Fitting a nanobody to an Imm10 family immunity protein

The target, an Imm10 family immunity protein from Chitinilyticum, offers a site where nonpolar and aromatic side chains lie among charged ones of both signs. Covering such a surface displaces water, which is favorable for nonpolar groups but costly for any charge left without a partner.

Target sequence: MPDAFHPIRVDQFHASHDSDEDILTVAFAEGNDPDPENYLILESGEPDELGRCYFEIGDRANSGYDGFAGWSLAGRQIVLHFTAACAQRFTCPGLVLALPDDVEIATVTAALQQALGITAPPLGQHTWPPILP

Starting nanobody: QVKLEESGGGLVQAGGSLRLSCAASGSTSSIKSIGWFRQAPGKEREFVADISSRDGSTYYADSVKGRFTIYRDNYKNTVYLQMNSLKPEDTAVYYCNALVKEGLGVYWGQGTQVTVSS

The predicted pose of the binder on its target:
């Protein structure tokens, strides 16, 4: 049974922190177009959403909160696992962020850990479902 | 930076109508889309509708299709949500939300209360 993870090659990485509202926004996008079609946006620290992380994947309707159960790093790939509810909703076990050589892994993983918080912690590597190339 | 201010919320009887407005200011030329989310008491904030700045394409949550219409004025700085045939389950705080192209930032308004009485 091979549901495949949805890939995003991280050609754009954006992280910003609004110190007045204590809001962190982290975004990943494929391609160099400022208006990308294949992207992930994470936002945490919203005043009404204590401990919650907004996500948006490629389309404003593909949005929600706390959609990830955890994540891990395998080489230069970050595997984000959906919660069971989101995996069913999207018919997909999660996302894979493929980091090109010019992207600093430590910067990305720090941003992810901060945005996803304790509800989606880093996980140890175990057996993985197949990832689409 | 983008700032969003919602207006038009209020109390309405079931079956009635309201129009919400979202006025955008600041770096508005970078806006990729403006949409509406809502949050009922004790529930997660959920997507309602969105309109793309690129081509004016609209998207709706299934629960509001046919009843709600999102559109923008000719100046592209104000987005409206026309809400018809309102039901008590539409009661929520409605938040305007903008997605910007550069940096893929997400900006939220402060929210406007919509209350639909039976």

None of these binders has been made or assayed, so every structure and outcome is computed. Numbering runs sequentially along each chain and follows no antibody scheme. Each round alters the current lead, initially the starting nanobody.

Q: What does D50→W, in the binder's CDR2, do?

A: Predicted affinity is lower, and D50 stays. A small acid gives way to a bulky aromatic ring, but neither version has a reliably modelled position on the target, so contacts cannot explain the result.

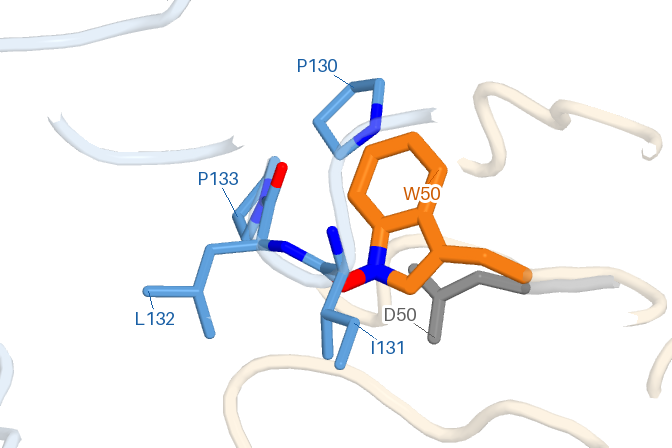
D50→W near target P130, I131, L132 and P133, with the old binder overlaid on the new pose, the old side chain gray, the new one orange and target residues blue. Dashes in these pictures mark polar contacts in a single prediction; a bond that most other predictions lack is treated as absent in the text.

Q: How does L99→Q in CDR3 fare?

A: It lowers predicted affinity and is dropped. Glutamine puts a polar amide where leucine is purely hydrocarbon. Nonpolar character may matter here, although the binding geometry is uncertain for both.

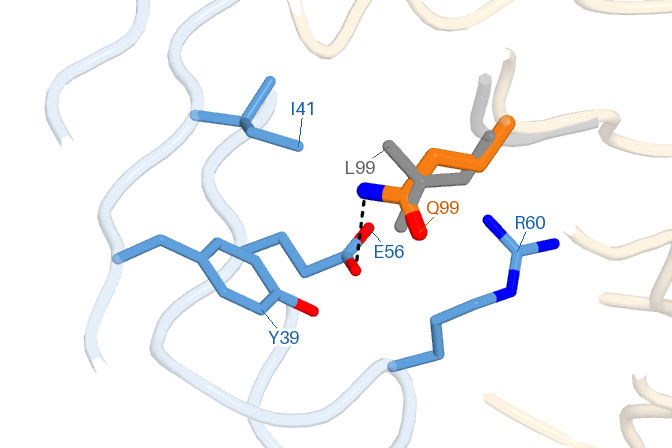
L99→Q with target Y39, I41, E56 and R60.

Q: What follows from R54→S/V100→T, in CDR2 and CDR3?

A: The pair has lower predicted affinity and is set aside. One substitution removes a positive charge and the other adds a hydroxyl. Their effects cannot be separated, and there is no dependable complex to inspect.

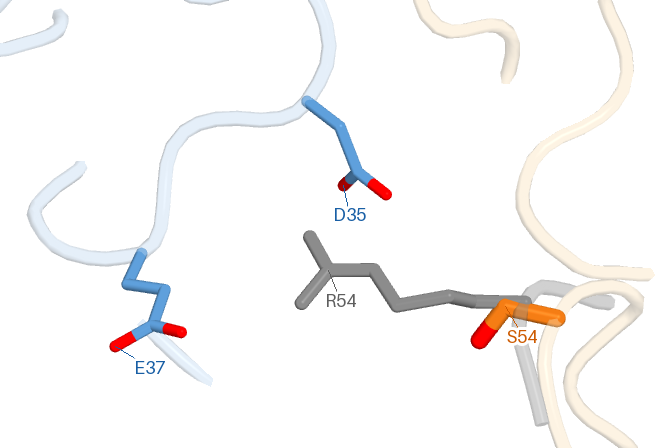
R54→S with target D35 and E37.

Q: Suppose CDR3 takes K101→L/L104→I. What happens?

A: Predicted affinity comes out lower, so neither is kept. The loop loses a charge and one side chain branches closer to the backbone. With the binder's placement unresolved, either could be responsible.

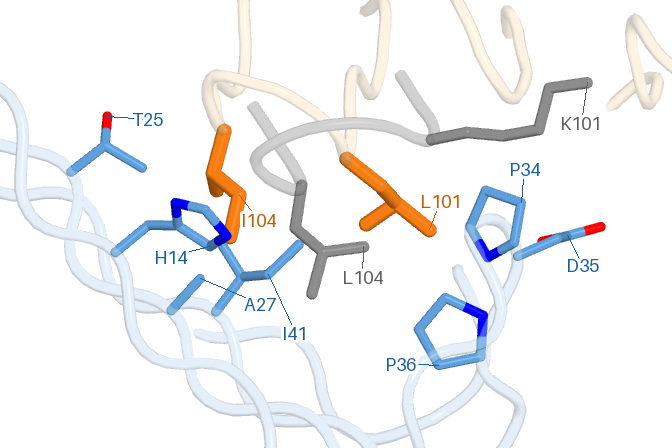
K101→L/L104→I with target H14, A27, P34, P36 and I41.

Q: What is the effect of V106→W in CDR3?

A: Tryptophan gives lower predicted affinity, and valine remains. The double ring may be too large for this position, though no trustworthy model of the complex confirms that.

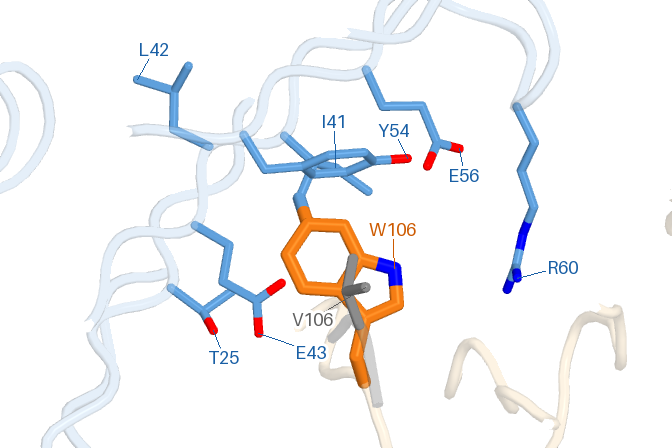
V106→W with target I41, E43, Y54 and E56.

Q: How does L99→Y/L104→I, both in CDR3, compare with the current lead?

A: Its predicted affinity is lower, and both leucines stay. Tyrosine adds bulk and a hydroxyl, while isoleucine changes only shape. The docking remains uncertain, and neither substitution is tried alone.

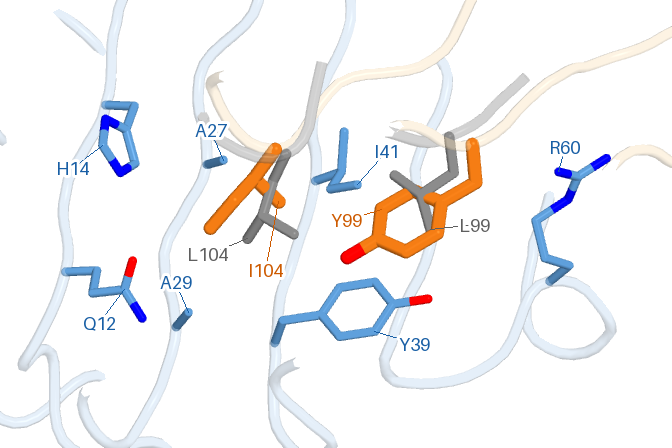
L99→Y/L104→I with target H14, A27, Y39, I41 and R60.

Q: What about G35→P, at the end of CDR1?

A: Predicted affinity is lower, so glycine is retained. Proline restricts the backbone and removes an amide hydrogen, which might disturb the nanobody's own fold. No reliable contacts are available for comparison.

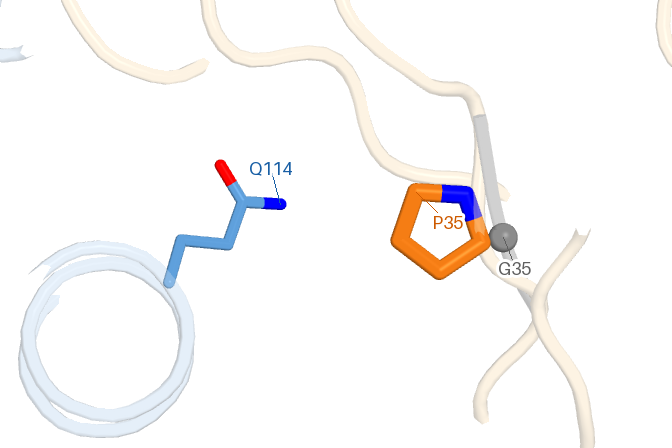
G35→P near target Q114, with the old binder overlaid on the new pose.

Q: What does D50→G do in CDR2?

A: It yields lower predicted affinity and is discarded. On the starting nanobody, then, neither removing this side chain nor replacing it with tryptophan helps. The modelled complexes are too uncertain to say why.

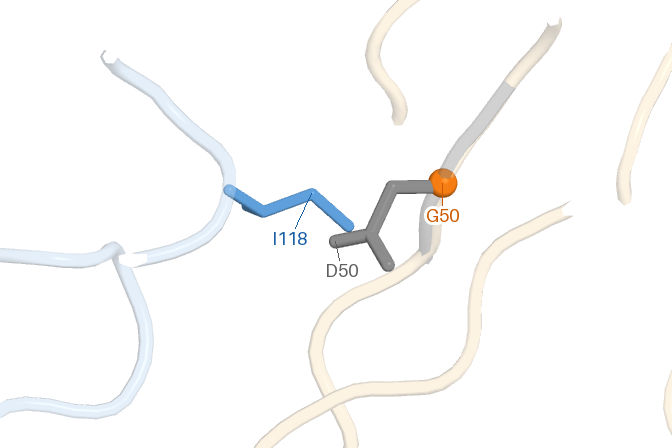
D50→G near target I118, with the old binder overlaid on the new pose.

Q: How does the binder respond to K32→I in CDR1?

A: Predicted affinity is much higher, and this variant becomes the current lead. The nanobody now takes a well-defined position, with its I32 resting against target D35. A lysine might seem the natural partner for an aspartate, but target D35 lies between two prolines, P34 and P36. A compact nonpolar side chain plausibly fits that loop better than a long, flexible, charged one.

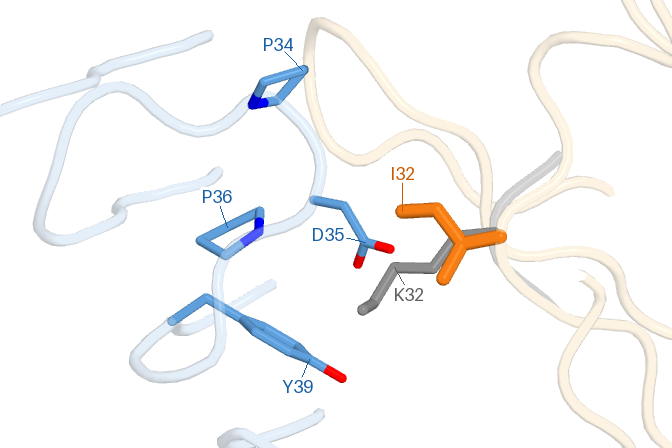
K32→I with target P34, D35, P36 and Y39.

Q: With I32 in place, what comes of the neighboring S33→A?

A: Predicted affinity is lower, and serine stays. Binder S33 hydrogen-bonds to target R60, which alanine, lacking the hydroxyl, only grazes. Elsewhere, binder F37 gains contact with target S63, binder R45 hydrogen-bonds to target Y65, and a backbone hydrogen bond links binder N97 with target R60. These gains apparently do not repay the loss.

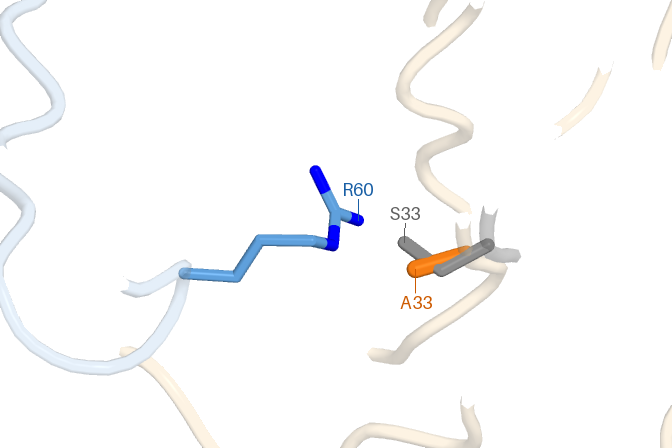
S33→A with target R60.

Q: What results from I32→F/L99→V, in CDR1 and CDR3?

A: Predicted affinity is far lower, so the current lead stands. Binder I32 and L99 lie against target D35 and R60 respectively, whereas the variant has no settled binding mode. The ring may be too bulky, the valine too short, or both.

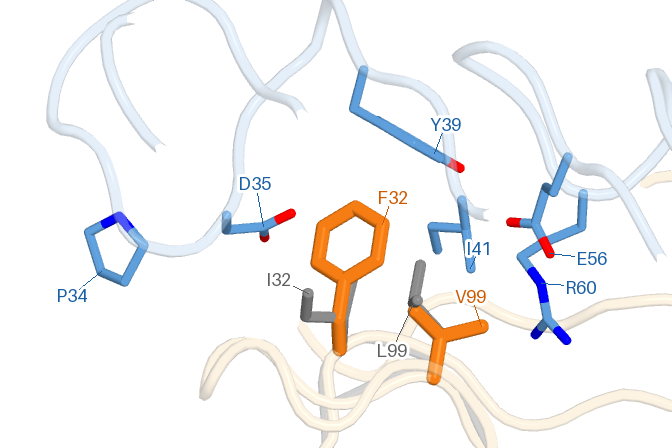
I32→F/L99→V overlaid on the earlier pose, with target P34, D35, Y39 and R60.

Q: How does E102→F in CDR3 turn out?

A: It is rejected, with much lower predicted affinity. Binder E102 shares a backbone-to-backbone hydrogen bond with target P34, and after the substitution the complex is no longer well defined. Phenylalanine has the same backbone atoms, so the effect may be indirect, perhaps through the loop's shape.

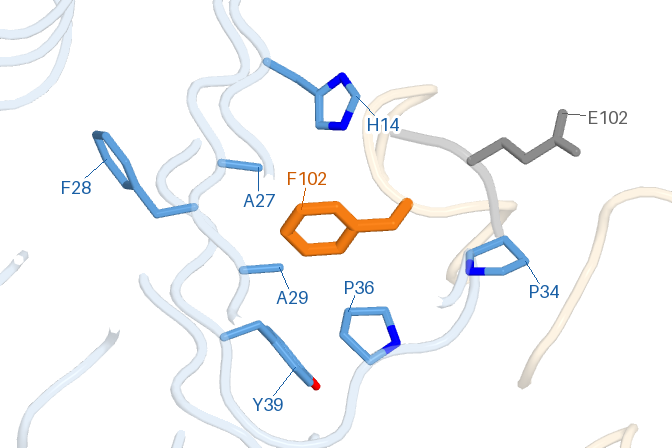
E102→F with target H14, A27, P34, P36 and Y39.

Q: What happens with L99→S in CDR3?

A: Serine leaves predicted affinity far lower and is not adopted. Binder L99 presses against target R60, and without it the binder cannot be placed reliably. Arginine has a hydrocarbon stem and a flat face that a leucine can cover. A need for that size and nonpolar character would also fit the results with glutamine, tyrosine and valine, though the latter two come paired with other substitutions.

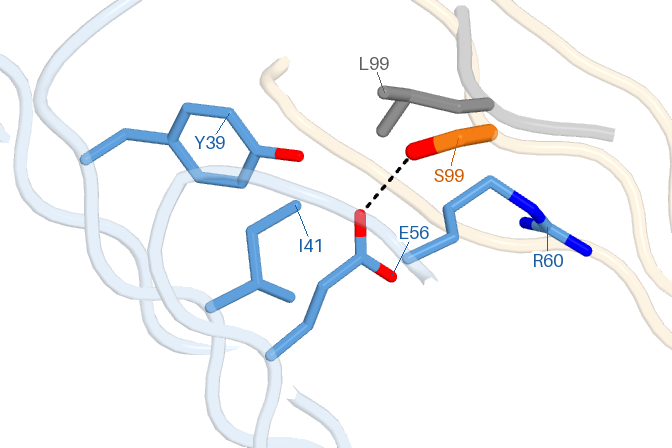
L99→S with target Y39, I41, E56 and R60.

Q: What does N97→E/G103→I do to CDR3?

A: Predicted affinity is much lower, and both are dropped. In the current lead, binder N97 hydrogen-bonds to target R60 and binder G103 just brushes target H14 and A27. The variant has no dependable placement. Glutamate could in principle pair with arginine, but it may be too long here, or isoleucine may crowd a turn that needs glycine.

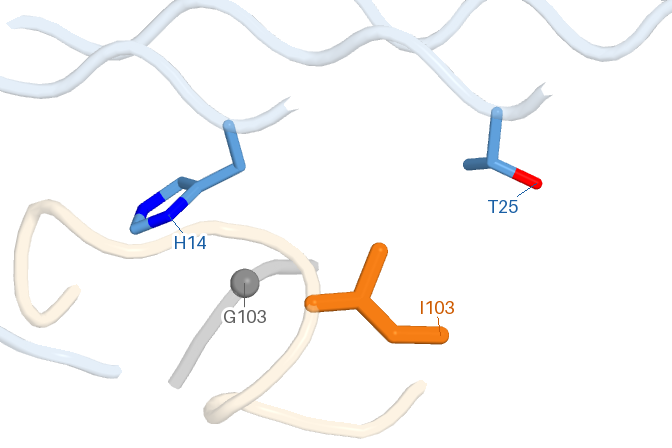
G103→I overlaid on the earlier pose, with target H14 and T25.

Q: What is the outcome of S52→R in CDR2?

A: Predicted affinity is higher, and R52 joins I32 in the current lead. The serine makes no lasting contact with the target, whereas arginine reaches target D35 and forms a salt bridge. That pairing seems to outweigh the lost contact between binder Y59 and target A61.

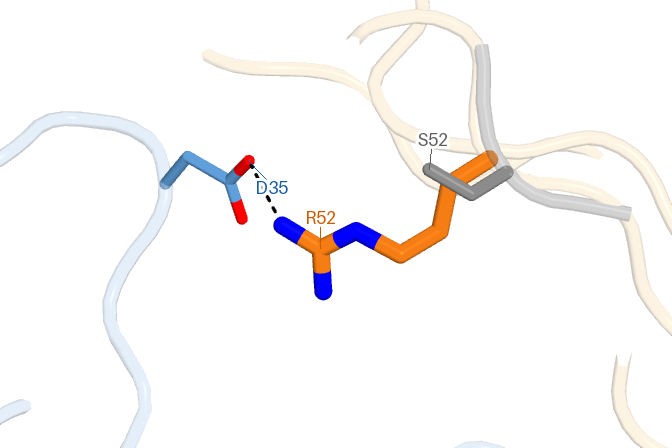
S52→R with target D35.

Q: How does K101→G in CDR3 perform?

A: Glycine gives higher predicted affinity and is carried forward. The lysine leans on target P34, which glycine hardly reaches, but binder Y59, L104 and V106 gain contact with target A61, H14 and Y54 respectively. Glycine's small size and backbone freedom may let the binder settle more closely, something the leucine tried here earlier would not offer.

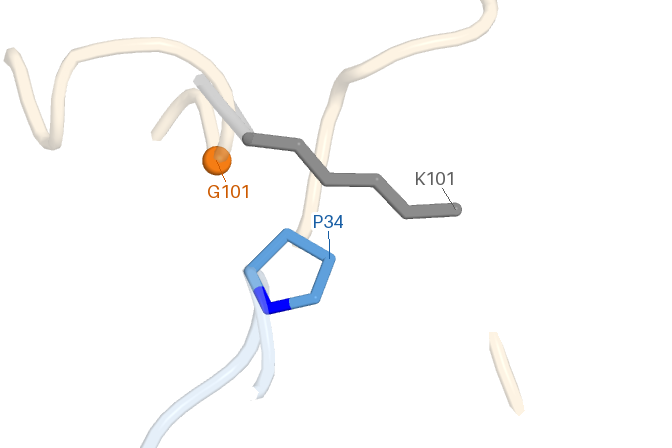
K101→G with target P34.

Q: What follows from L104→V in CDR3?

A: Predicted affinity is far lower, so leucine stays. Binder L104 nestles among target H14, A27, P36 and I41, while valine keeps no consistent contact. Binder E44 also loses its packing and salt bridge with target R52. Leucine's reach and shape seem to matter on this largely nonpolar patch, consistent with both earlier pairs containing isoleucine, which like valine branches next to the backbone.

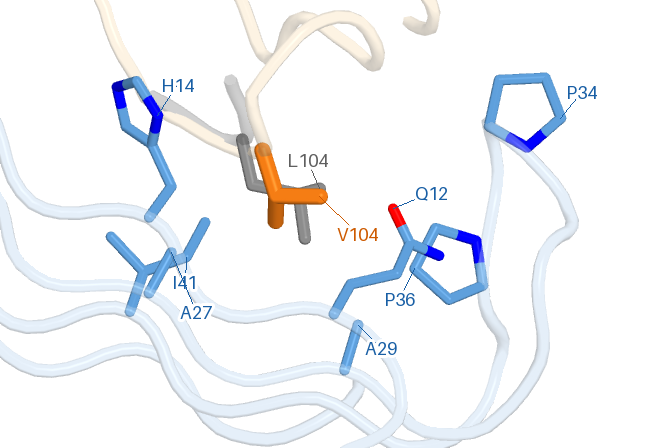
L104→V with target H14, A27, P36 and I41.

Q: What comes of D50→Y/V106→L, in CDR2 and CDR3?

A: Together they give higher predicted affinity, and both are kept. Binder D50 touches target R60 and forms a salt bridge with it. Tyrosine gives up that bridge but lies against target D59 and R60 and hydrogen-bonds to D59. Binder L106 keeps valine's contacts with target E43 and Y54 and extends to I41. Meanwhile, binder Y59 and L104 lose touch with target A61 and H14 respectively.

The broader packing may explain the gain, but neither substitution can be credited alone. Tryptophan lowers predicted affinity at both positions in the starting nanobody, so bulk by itself is probably not enough.

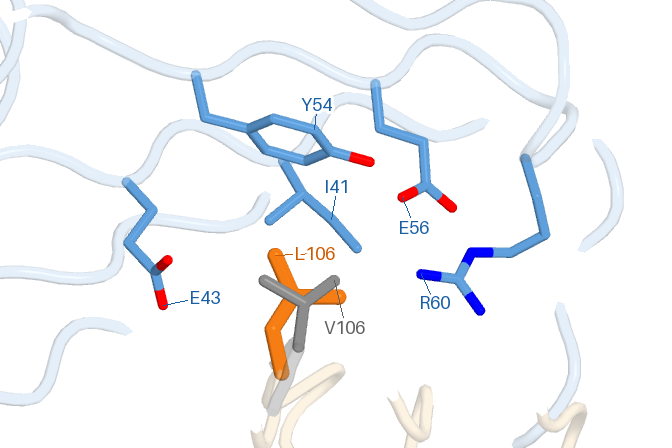
V106→L with target I41, E43 and Y54.

The best design overall carries K32→I/D50→Y/S52→R/K101→G/V106→L, and its predicted affinity is much higher than that of the start.

Final sequence: QVKLEESGGGLVQAGGSLRLSCAASGSTSSIISIGWFRQAPGKEREFVAYIRSRDGSTYYADSVKGRFTIYRDNYKNTVYLQMNSLKPEDTAVYYCNALVGEGLGLYWGQGTQVTVSS

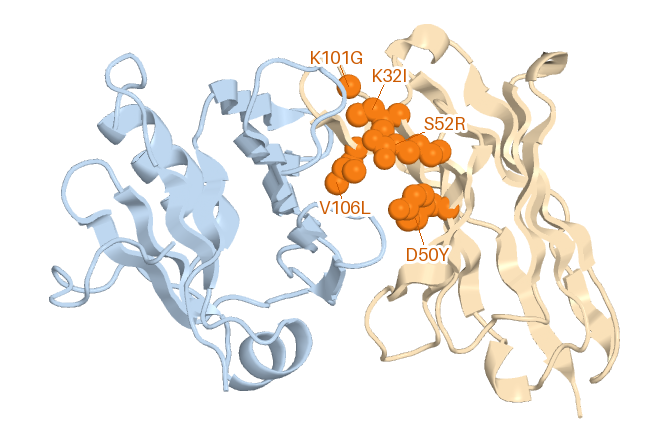
The whole final complex, with the target pale blue, the binder pale orange and side chains that differ from the start as orange spheres.

The predictions favor a binder that engages three parts of this target. At target D35, they favor a compact nonpolar residue, binder I32, together with salt bridges from binder R52 and R54. Around target R60, they favor hydrogen bonds from binder S33 and N97 and packing by binder F47, Y50 and L99, with no acid required at position 50.

Along the target's strands, leucines are preferred: binder L104 covers target A27, I41 and the nearby loop residue P36, while binder L106 covers target I41, E43 and Y54. Glycine at binder position 101 appears to help seat this stretch. The framework also takes part, although no round varies it. Binder F37 and W108 meet target Y54, W108 hydrogen-bonds to target E43, binder E44 and R45 meet target Y65, and E44 pairs with target R52.

The predictions argue against shortening binder L104, making L99 polar, removing the hydroxyl of S33, or placing proline at position 35, phenylalanine at 102, or tryptophan at 50 or 106.